The target was a DUF551 domain-containing protein from Oscillospiraceae. Its binding site combined an N-terminal strand, a largely hydrophobic patch on the neighbouring strands, and a helical stretch near the C terminus.

Target sequence: MSKKKLNIPLSEFINLKEKKPEDMTGCVVLYKNGGLDVATWHSHAYNPDDEPGYFKQGCFYMGKENIVAWLSINDYVIDMNDSD

Starting minibinder, 94 residues long: SKSDFAIRMKDGNLIFPFKKGDTVIITIINGINLKKKVKRSYYEKDGKYYVRLIFEDKDNNEITEEAEVDSEKQADQAAKFLEEQGFEVEEEDQ

This is the structural model for those sequences.
Amino acid sequence: MSKKKLNIPLSEFINLKEKKPEDMTGCVVLYKNGGLDVATWHSHAYNPDDEPGYFKQGCFYMGKENIVAWLSINDYVIDMNDSD
Amino acid sequence: SKSDFAIRMKDGNLIFPFKKGDTVIITIINGINLKKKVKRSYYEKDGKYYVRLIFEDKDNNEITEEAEVDSEKQADQAAKFLEEQGFEVEEEDQ
């Protein structure tokens, strides 16, 4: 299988203020302005004095101040070892 | 309402989240077996604008993703993102 398409209600997204993802969780994220993106959650502090937890895209730091909600995509990622 | 179109890579997968009303449509494409060339077309239909991305895997199967966009600039941003991920974006002749 080379493609999956999911239909996820916005109500299933998790409010970031209510619950944080597990460390290294891949997420679809919802911005305050209604936009979407994809990022990975890191549970530690980026700088020693920062509040723990931030999103990152590869090496690009995103923080969390503009992100209101998230949905884990780890269970939906297509396994490279799956047969065609 | 306004179309959202974003393309991101996560663990070798291309991930395309689109908001449609109160639903998020998430398209996940396994990128490990994709050829580097991807064909792009931008077109108008019924007063709306679309970008179509056509990938080909190593077995020559086509994988197509189509999304409504606000403008050609938004489609060009998608193409730039794909090029940053190592794809060679080719315009369809149309």

All structures and binding effects here came from computer models, not from measurements.

In the starting model, the binder's third strand paired with the target's N-terminal strand through backbone hydrogen bonds. Binder residues Ile15, Pro17 and Val24 covered the patch around target Val28, Leu36 and Val38. Salt bridges joined binder Arg8 to target Asp37, and binder Glu65 to target Lys3 and Lys5. Each mutant was built on, and compared with, the best design so far, called the reference.

The mutation T23F had no expected effect on affinity. Binder Thr23, on the third strand, touched target Asn7, and phenylalanine extended that contact to Ile8 and Pro9, while binder Thr27 lost touch with target Lys5. Covering more of the strand brought no apparent advantage, so the starting design remained the reference.

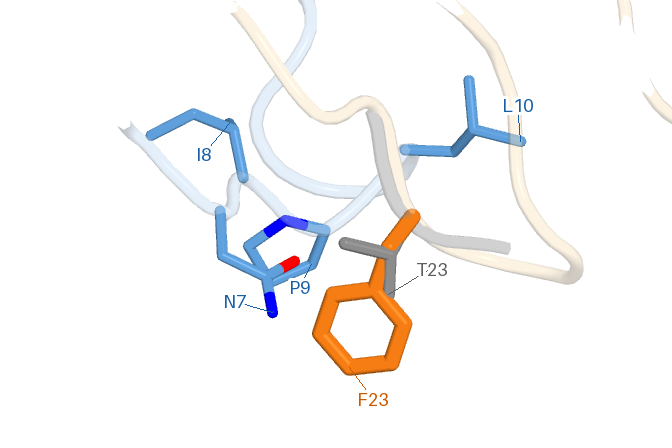
T23F, with the old side chain in gray, the new one in orange, and target Asn7, Ile8, Pro9 and Leu10 in blue. Throughout, dashed lines are the polar contacts of just the one model drawn; the text follows the consensus of the predictions, so the two can differ.

Predicted binding improved after P17L. In the binder's second strand, proline had rested against target Val28, Leu36 and Val38. Leucine kept these contacts and reached Asp37 too. Elsewhere, binder Lys10 gained a hydrogen bond to target Thr40, while binder Ile15 and Ile26 lost some hydrophobic contact. Leucine probably filled the patch better, and it also suits a strand's backbone better than proline does. This mutant became the reference.

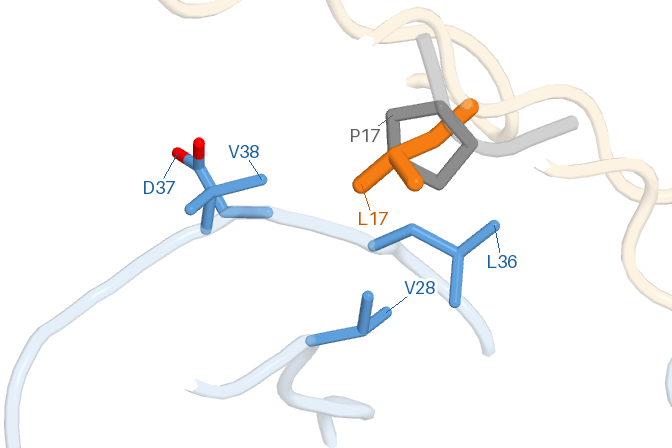
P17L beside target Val28, Leu36, Asp37 and Val38.

V24F yielded a binder predicted to be equivalent to the reference. Binder Val24, on the third strand, made a backbone hydrogen bond with target Ile8 and sat among Leu10, Phe13 and Leu36. Phenylalanine preserved all this and added packing against target Ile8, Pro9 and Leu30, though binder Ile28 slipped off target Met80. There seemed to be room for a ring but no net reward, and valine stayed.

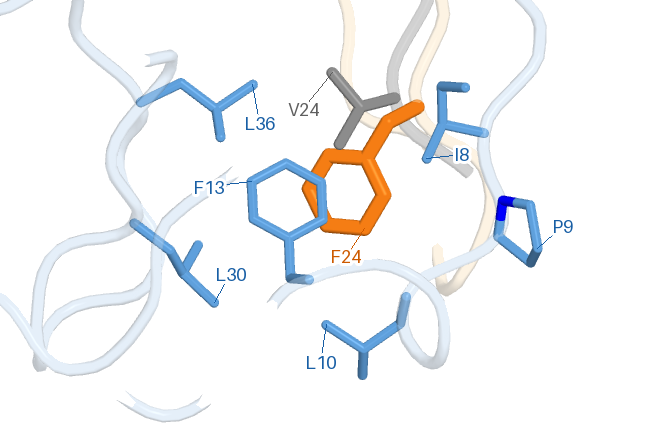
V24F among target Ile8, Pro9, Leu10, Phe13, Leu30 and Leu36.

With K10L and D22N together, the binder was predicted to hold the target more tightly. In the binder's first strand, leucine gave up the lysine's hydrogen bond to target Thr40, kept contact with Val38, and added Gly26 and Ile73. Binder Ile15 and Ile26 also regained target Ile73 and Val28, respectively. In the binder's loop, Asn22 made the same backbone hydrogen bond to target Leu10 as aspartate had. Better hydrophobic packing is a plausible explanation, but removing a negative charge could also have mattered, and neither mutation was tested alone. Both were carried forward.

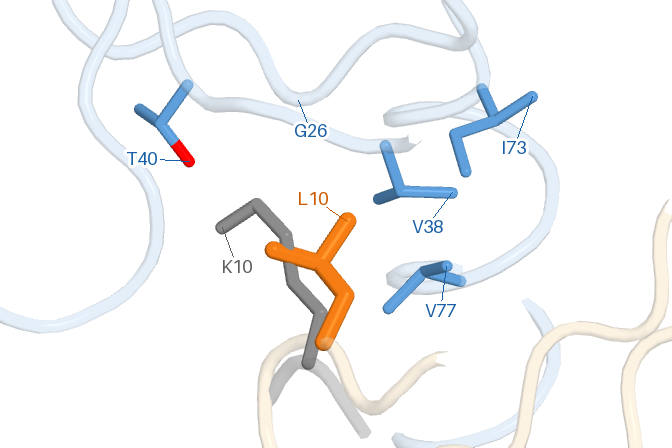
K10L with target Gly26, Val38, Thr40, Ile73 and Val77.

The mutant combining L17I and I28P performed worse than the reference in the predictions. Isoleucine at binder position 17 still covered the hydrophobic patch but no longer reached target Asp37. Binder Ile28 had bonded to the backbone of target Lys4 and leaned on Tyr76 and Met80, whereas proline only grazed Lys4 and Val77. The backbone bond between binder Asn30 and target Ser2 disappeared as well. Proline has no amide hydrogen to donate and probably frayed the strand pairing, although L17I may have contributed. Neither was kept.

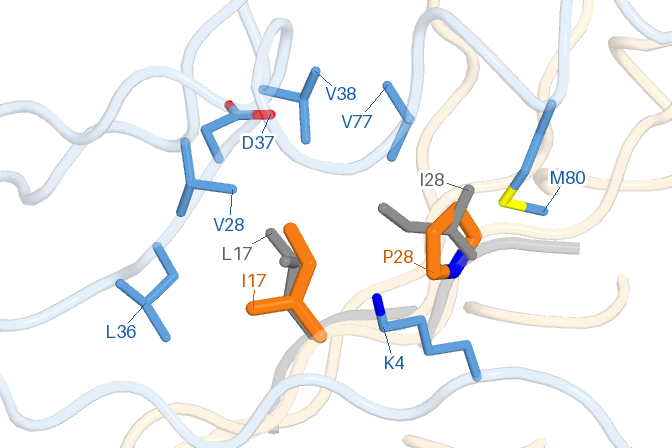
L17I and I28P with target residues including Lys4, Val28, Asp37, Val77 and Met80.

The predicted effect of I28Y on affinity was detrimental. Tyrosine preserved the backbone bond to target Lys4 but exchanged Tyr76 and Met80 for Ile73. Meanwhile, binder Ile15 lost that same target Ile73, and binder Asn13 lost target Val77. The bulky ring apparently disturbed the packing along the helical stretch, so isoleucine stayed.

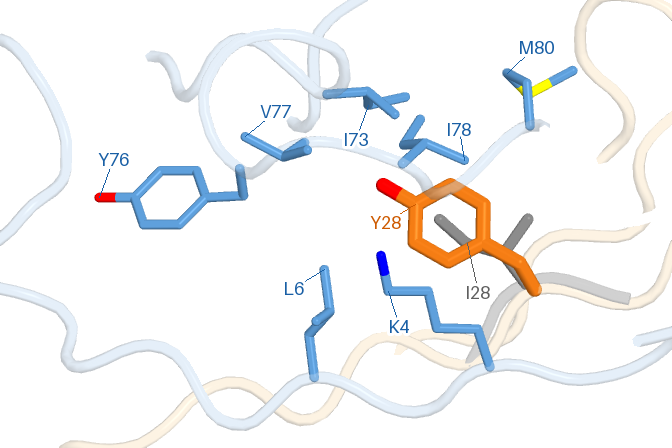
I28Y near target Lys4, Ile73, Tyr76, Val77 and Met80.

Computed binding remained comparable after T64I. This residue in the binder's sixth strand hydrogen-bonded to target Lys3 through its backbone, both before and after the mutation. That probably explains why the side chain mattered little, and the reference was unchanged.

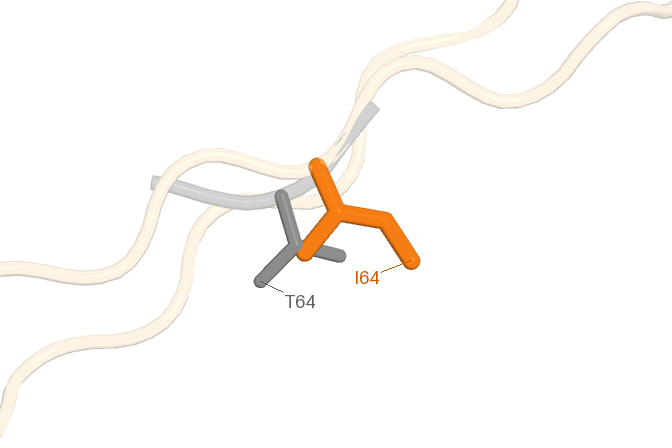
T64I, with no target residue close enough to be drawn.

F18S yielded a tighter predicted binder. Binder Phe18, on the second strand, had no consistent contact with the target, and serine only brushed target Leu36. The larger changes lay elsewhere: the binder's Asp11 backbone and Asn13 gained hydrogen bonds to target Asn81, while Asn13 left target Val77. Removing the ring may have let the binder settle differently, but the local contacts did not explain the gain. This mutant became the reference.

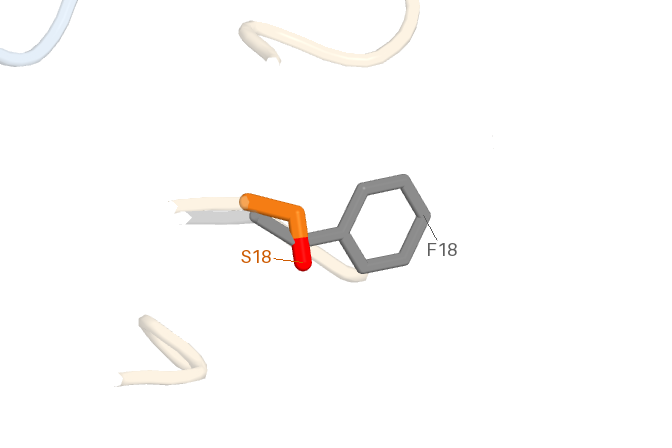
F18S, with no target residue near enough to appear.

With T23W, the binder was expected to bind much like the reference. Where threonine touched only target Asn7, tryptophan also reached Ile8 and Pro9, and binder Lys19 picked up target Leu10. As with phenylalanine earlier, extra aromatic surface here seemed to add little. Threonine was retained.

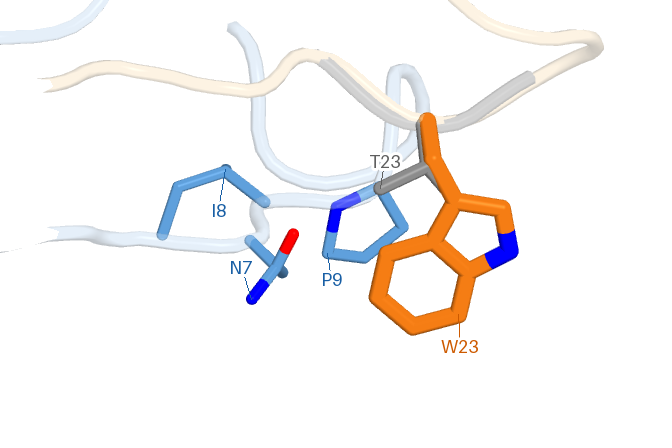
T23W alongside target Asn7, Ile8 and Pro9.

The mutant carrying N22V and N30V performed far worse than the reference in the predictions, and it docked in a different orientation. Binder Asn30 had tied the end of the third strand to the target, with hydrogen bonds to Asn81 and the backbones of Ser2 and Met80. Valine there made no lasting contact. At the strand's other end, binder Val22 bonded to the backbone of target Ile8 instead of Leu10 and lay against Ile8 and Val28. Losing the polar anchor may have released the strand, or the new hydrophobic loop residue may have drawn it out of place. The effects could not be separated, and both mutations were dropped.

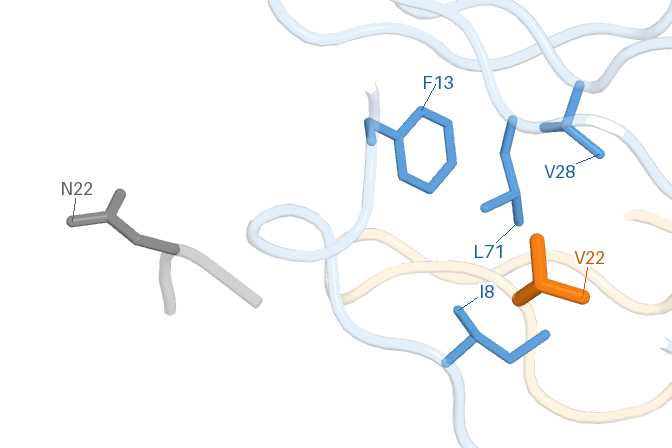
N22V, with the old binder laid onto the new pose, near target Ile8, Phe13, Val28 and Leu71.

No effect on affinity was expected from D11S. Serine in this binder loop lost the aspartate's contact with target Val77 but kept the hydrogen bond to Asn81. That bond used the binder's backbone, which may explain the tolerance. The reference kept aspartate.

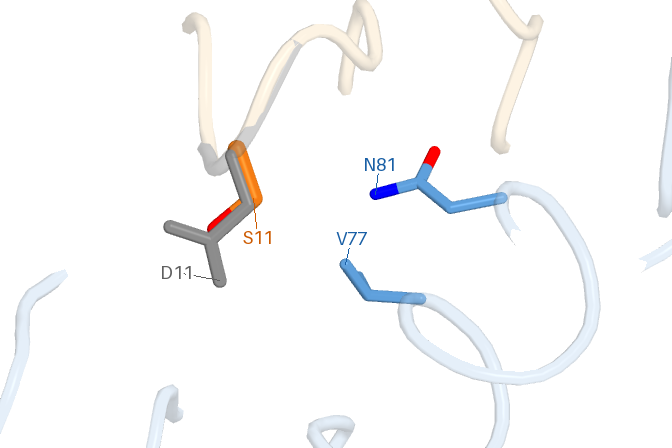
D11S next to target Val77 and Asn81.

Modelled binding remained comparable after V24S and E65H. Binder Ser24 kept the backbone pairing with target Ile8 and the contact with Phe13, and although it lost Leu10 and Leu36, it added a hydrogen bond to the Ile8 backbone. On the binder's sixth strand, His65 gave up the salt bridges to target Lys3 and Lys5 and merely skimmed Lys3. The new hydrogen bond may have offset the losses, or the lost contacts may have been worth little. Neither mutation was adopted.

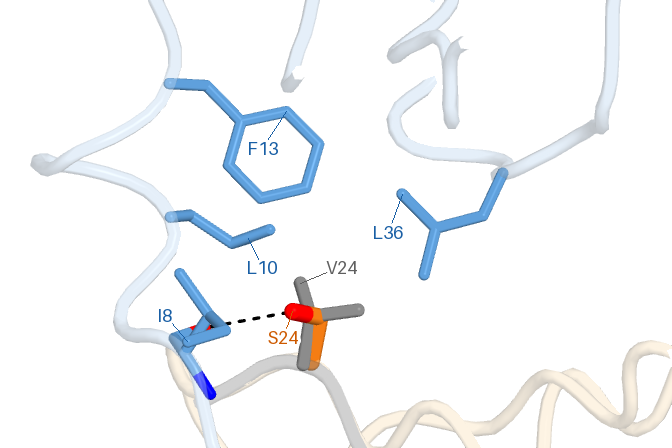
V24S with target Ile8, Leu10, Phe13 and Leu36.

I28E yielded a looser predicted binder. Glutamate held on to the backbone of target Lys4 and still touched Met80, but it lost Tyr76. Binder Asp11 and Asn13 also lost their hydrogen bonds to target Asn81, and binder Ile15 came away from target Ile73. A charged group was probably a poor match for these hydrophobic surroundings, and the mutation was discarded.

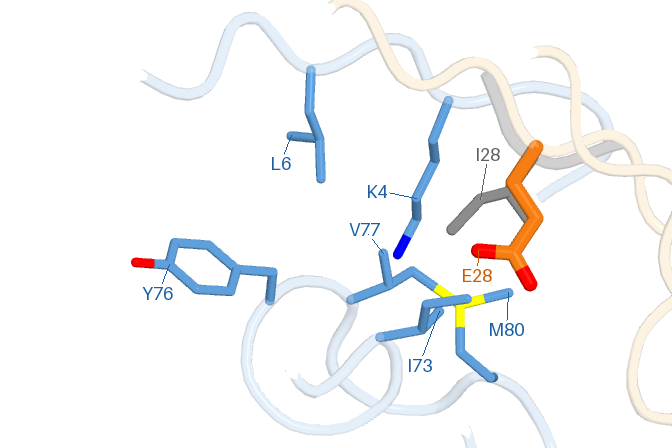
I28E among target Lys4, Leu6, Ile73, Tyr76, Val77 and Met80.

As for L17Y, it was predicted to bind about as well as the reference. Tyrosine kept the leucine's contacts with target Leu36, Asp37 and Val38, and traded Val28 for a hydrogen bond to the Leu36 backbone. Binder Asn30 gained packing against target Met80, while binder Ile26 and Thr27 lost some along the paired strand. These exchanges appeared to balance, and leucine stayed.

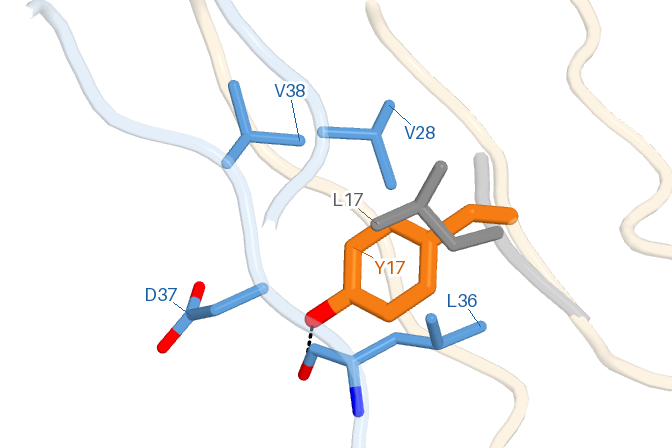
L17Y beside target Val28, Leu36, Asp37 and Val38.

The mutant with V24M and E65W was computed to perform worse than the reference. Binder Met24 retained its backbone bond and shifted its packing from target Leu10 toward Ile8 and Val28, while binder Ile26 lost target Val28. Binder Trp65 formed no stable contact to replace the salt bridges. Those bridges had also vanished in the V24S and E65H mutant without a net penalty, so their loss alone was an incomplete explanation. Either new side chain could have been responsible, and neither was kept.

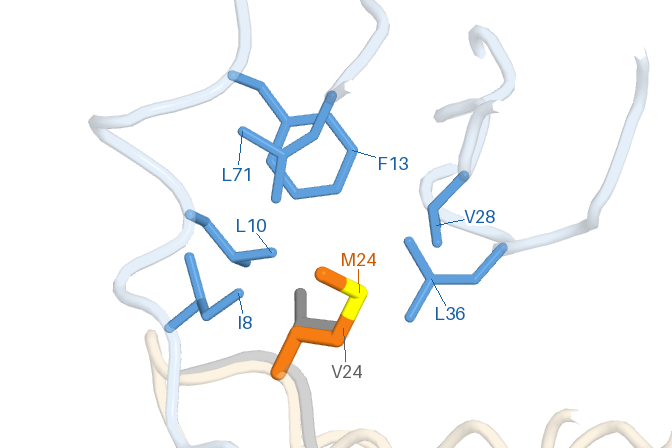
V24M surrounded by target Ile8, Leu10, Phe13, Val28, Leu36 and Leu71.

The expected effect of I63Q on affinity was detrimental. Binder Ile63, on the sixth strand, had lain against target Lys3, whereas glutamine contacted Met1. Binder Thr64 lost its backbone hydrogen bond to target Lys3, and binder Asn30 lost its bond to the backbone of target Met80, despite some new packing elsewhere. Isoleucine may have steadied the lysine by supporting its hydrocarbon stem. The mutation was not carried forward.

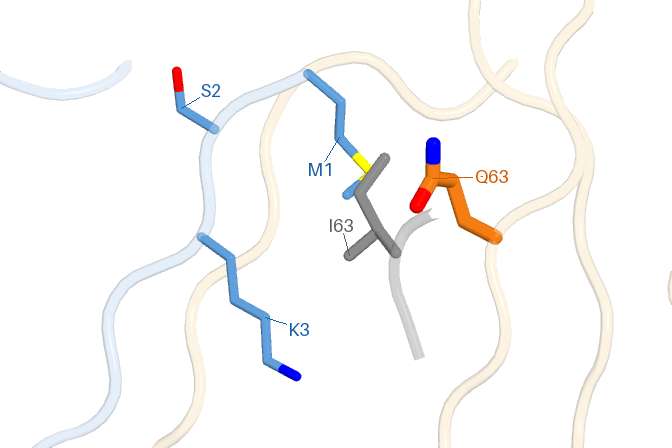
I63Q near target Met1, Ser2 and Lys3.

The best design overall combined K10L, P17L, F18S and D22N. It was predicted to bind far better than the starting design, and its interface was modelled with confidence.

Final sequence: SKSDFAIRMLDGNLIFLSKKGNTVIITIINGINLKKKVKRSYYEKDGKYYVRLIFEDKDNNEITEEAEVDSEKQADQAAKFLEEQGFEVEEEDQ

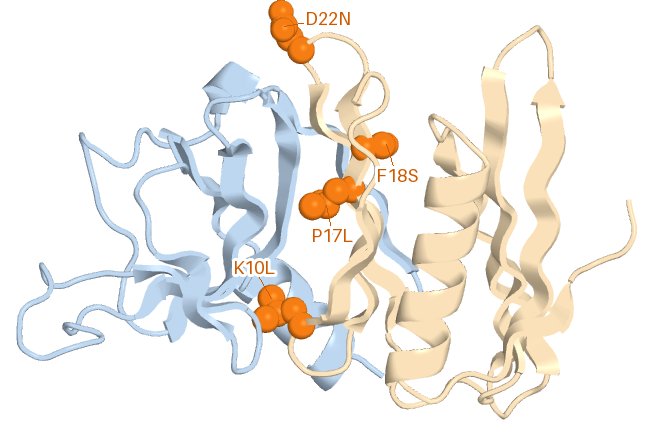
The whole final complex, with the target in pale blue, the binder in pale orange, and the side chains changed from the start as orange spheres.

For this target, the predictions favored a binder that paired with the N-terminal strand through the backbone at binder positions 22, 24, 26, 28 and 30. Next to that strand, they favored hydrophobic cover for target Val28, Leu36, Val38 and Ile73, supplied by binder Leu10, Ile15, Leu17 and Ile26, with tyrosine an equal alternative at position 17. Isoleucine was preferred at binder position 28, against target Tyr76 and Met80, and at position 63, against target Lys3. Serine did better than phenylalanine at position 18, perhaps indirectly. Polar contacts completed the best interface, with binder Arg8 meeting target Asp37, and binder Asn13 and Asn30 meeting target Asn81.

Aromatic rings at binder positions 23 and 24 added contacts without improving predicted binding, and positions 11 and 64 tolerated the substitutions tried. The changes the predictions argued against were a bulky ring or a negative charge at position 28, glutamine at 63, and the combinations L17I with I28P, V24M with E65W and, above all, N22V with N30V.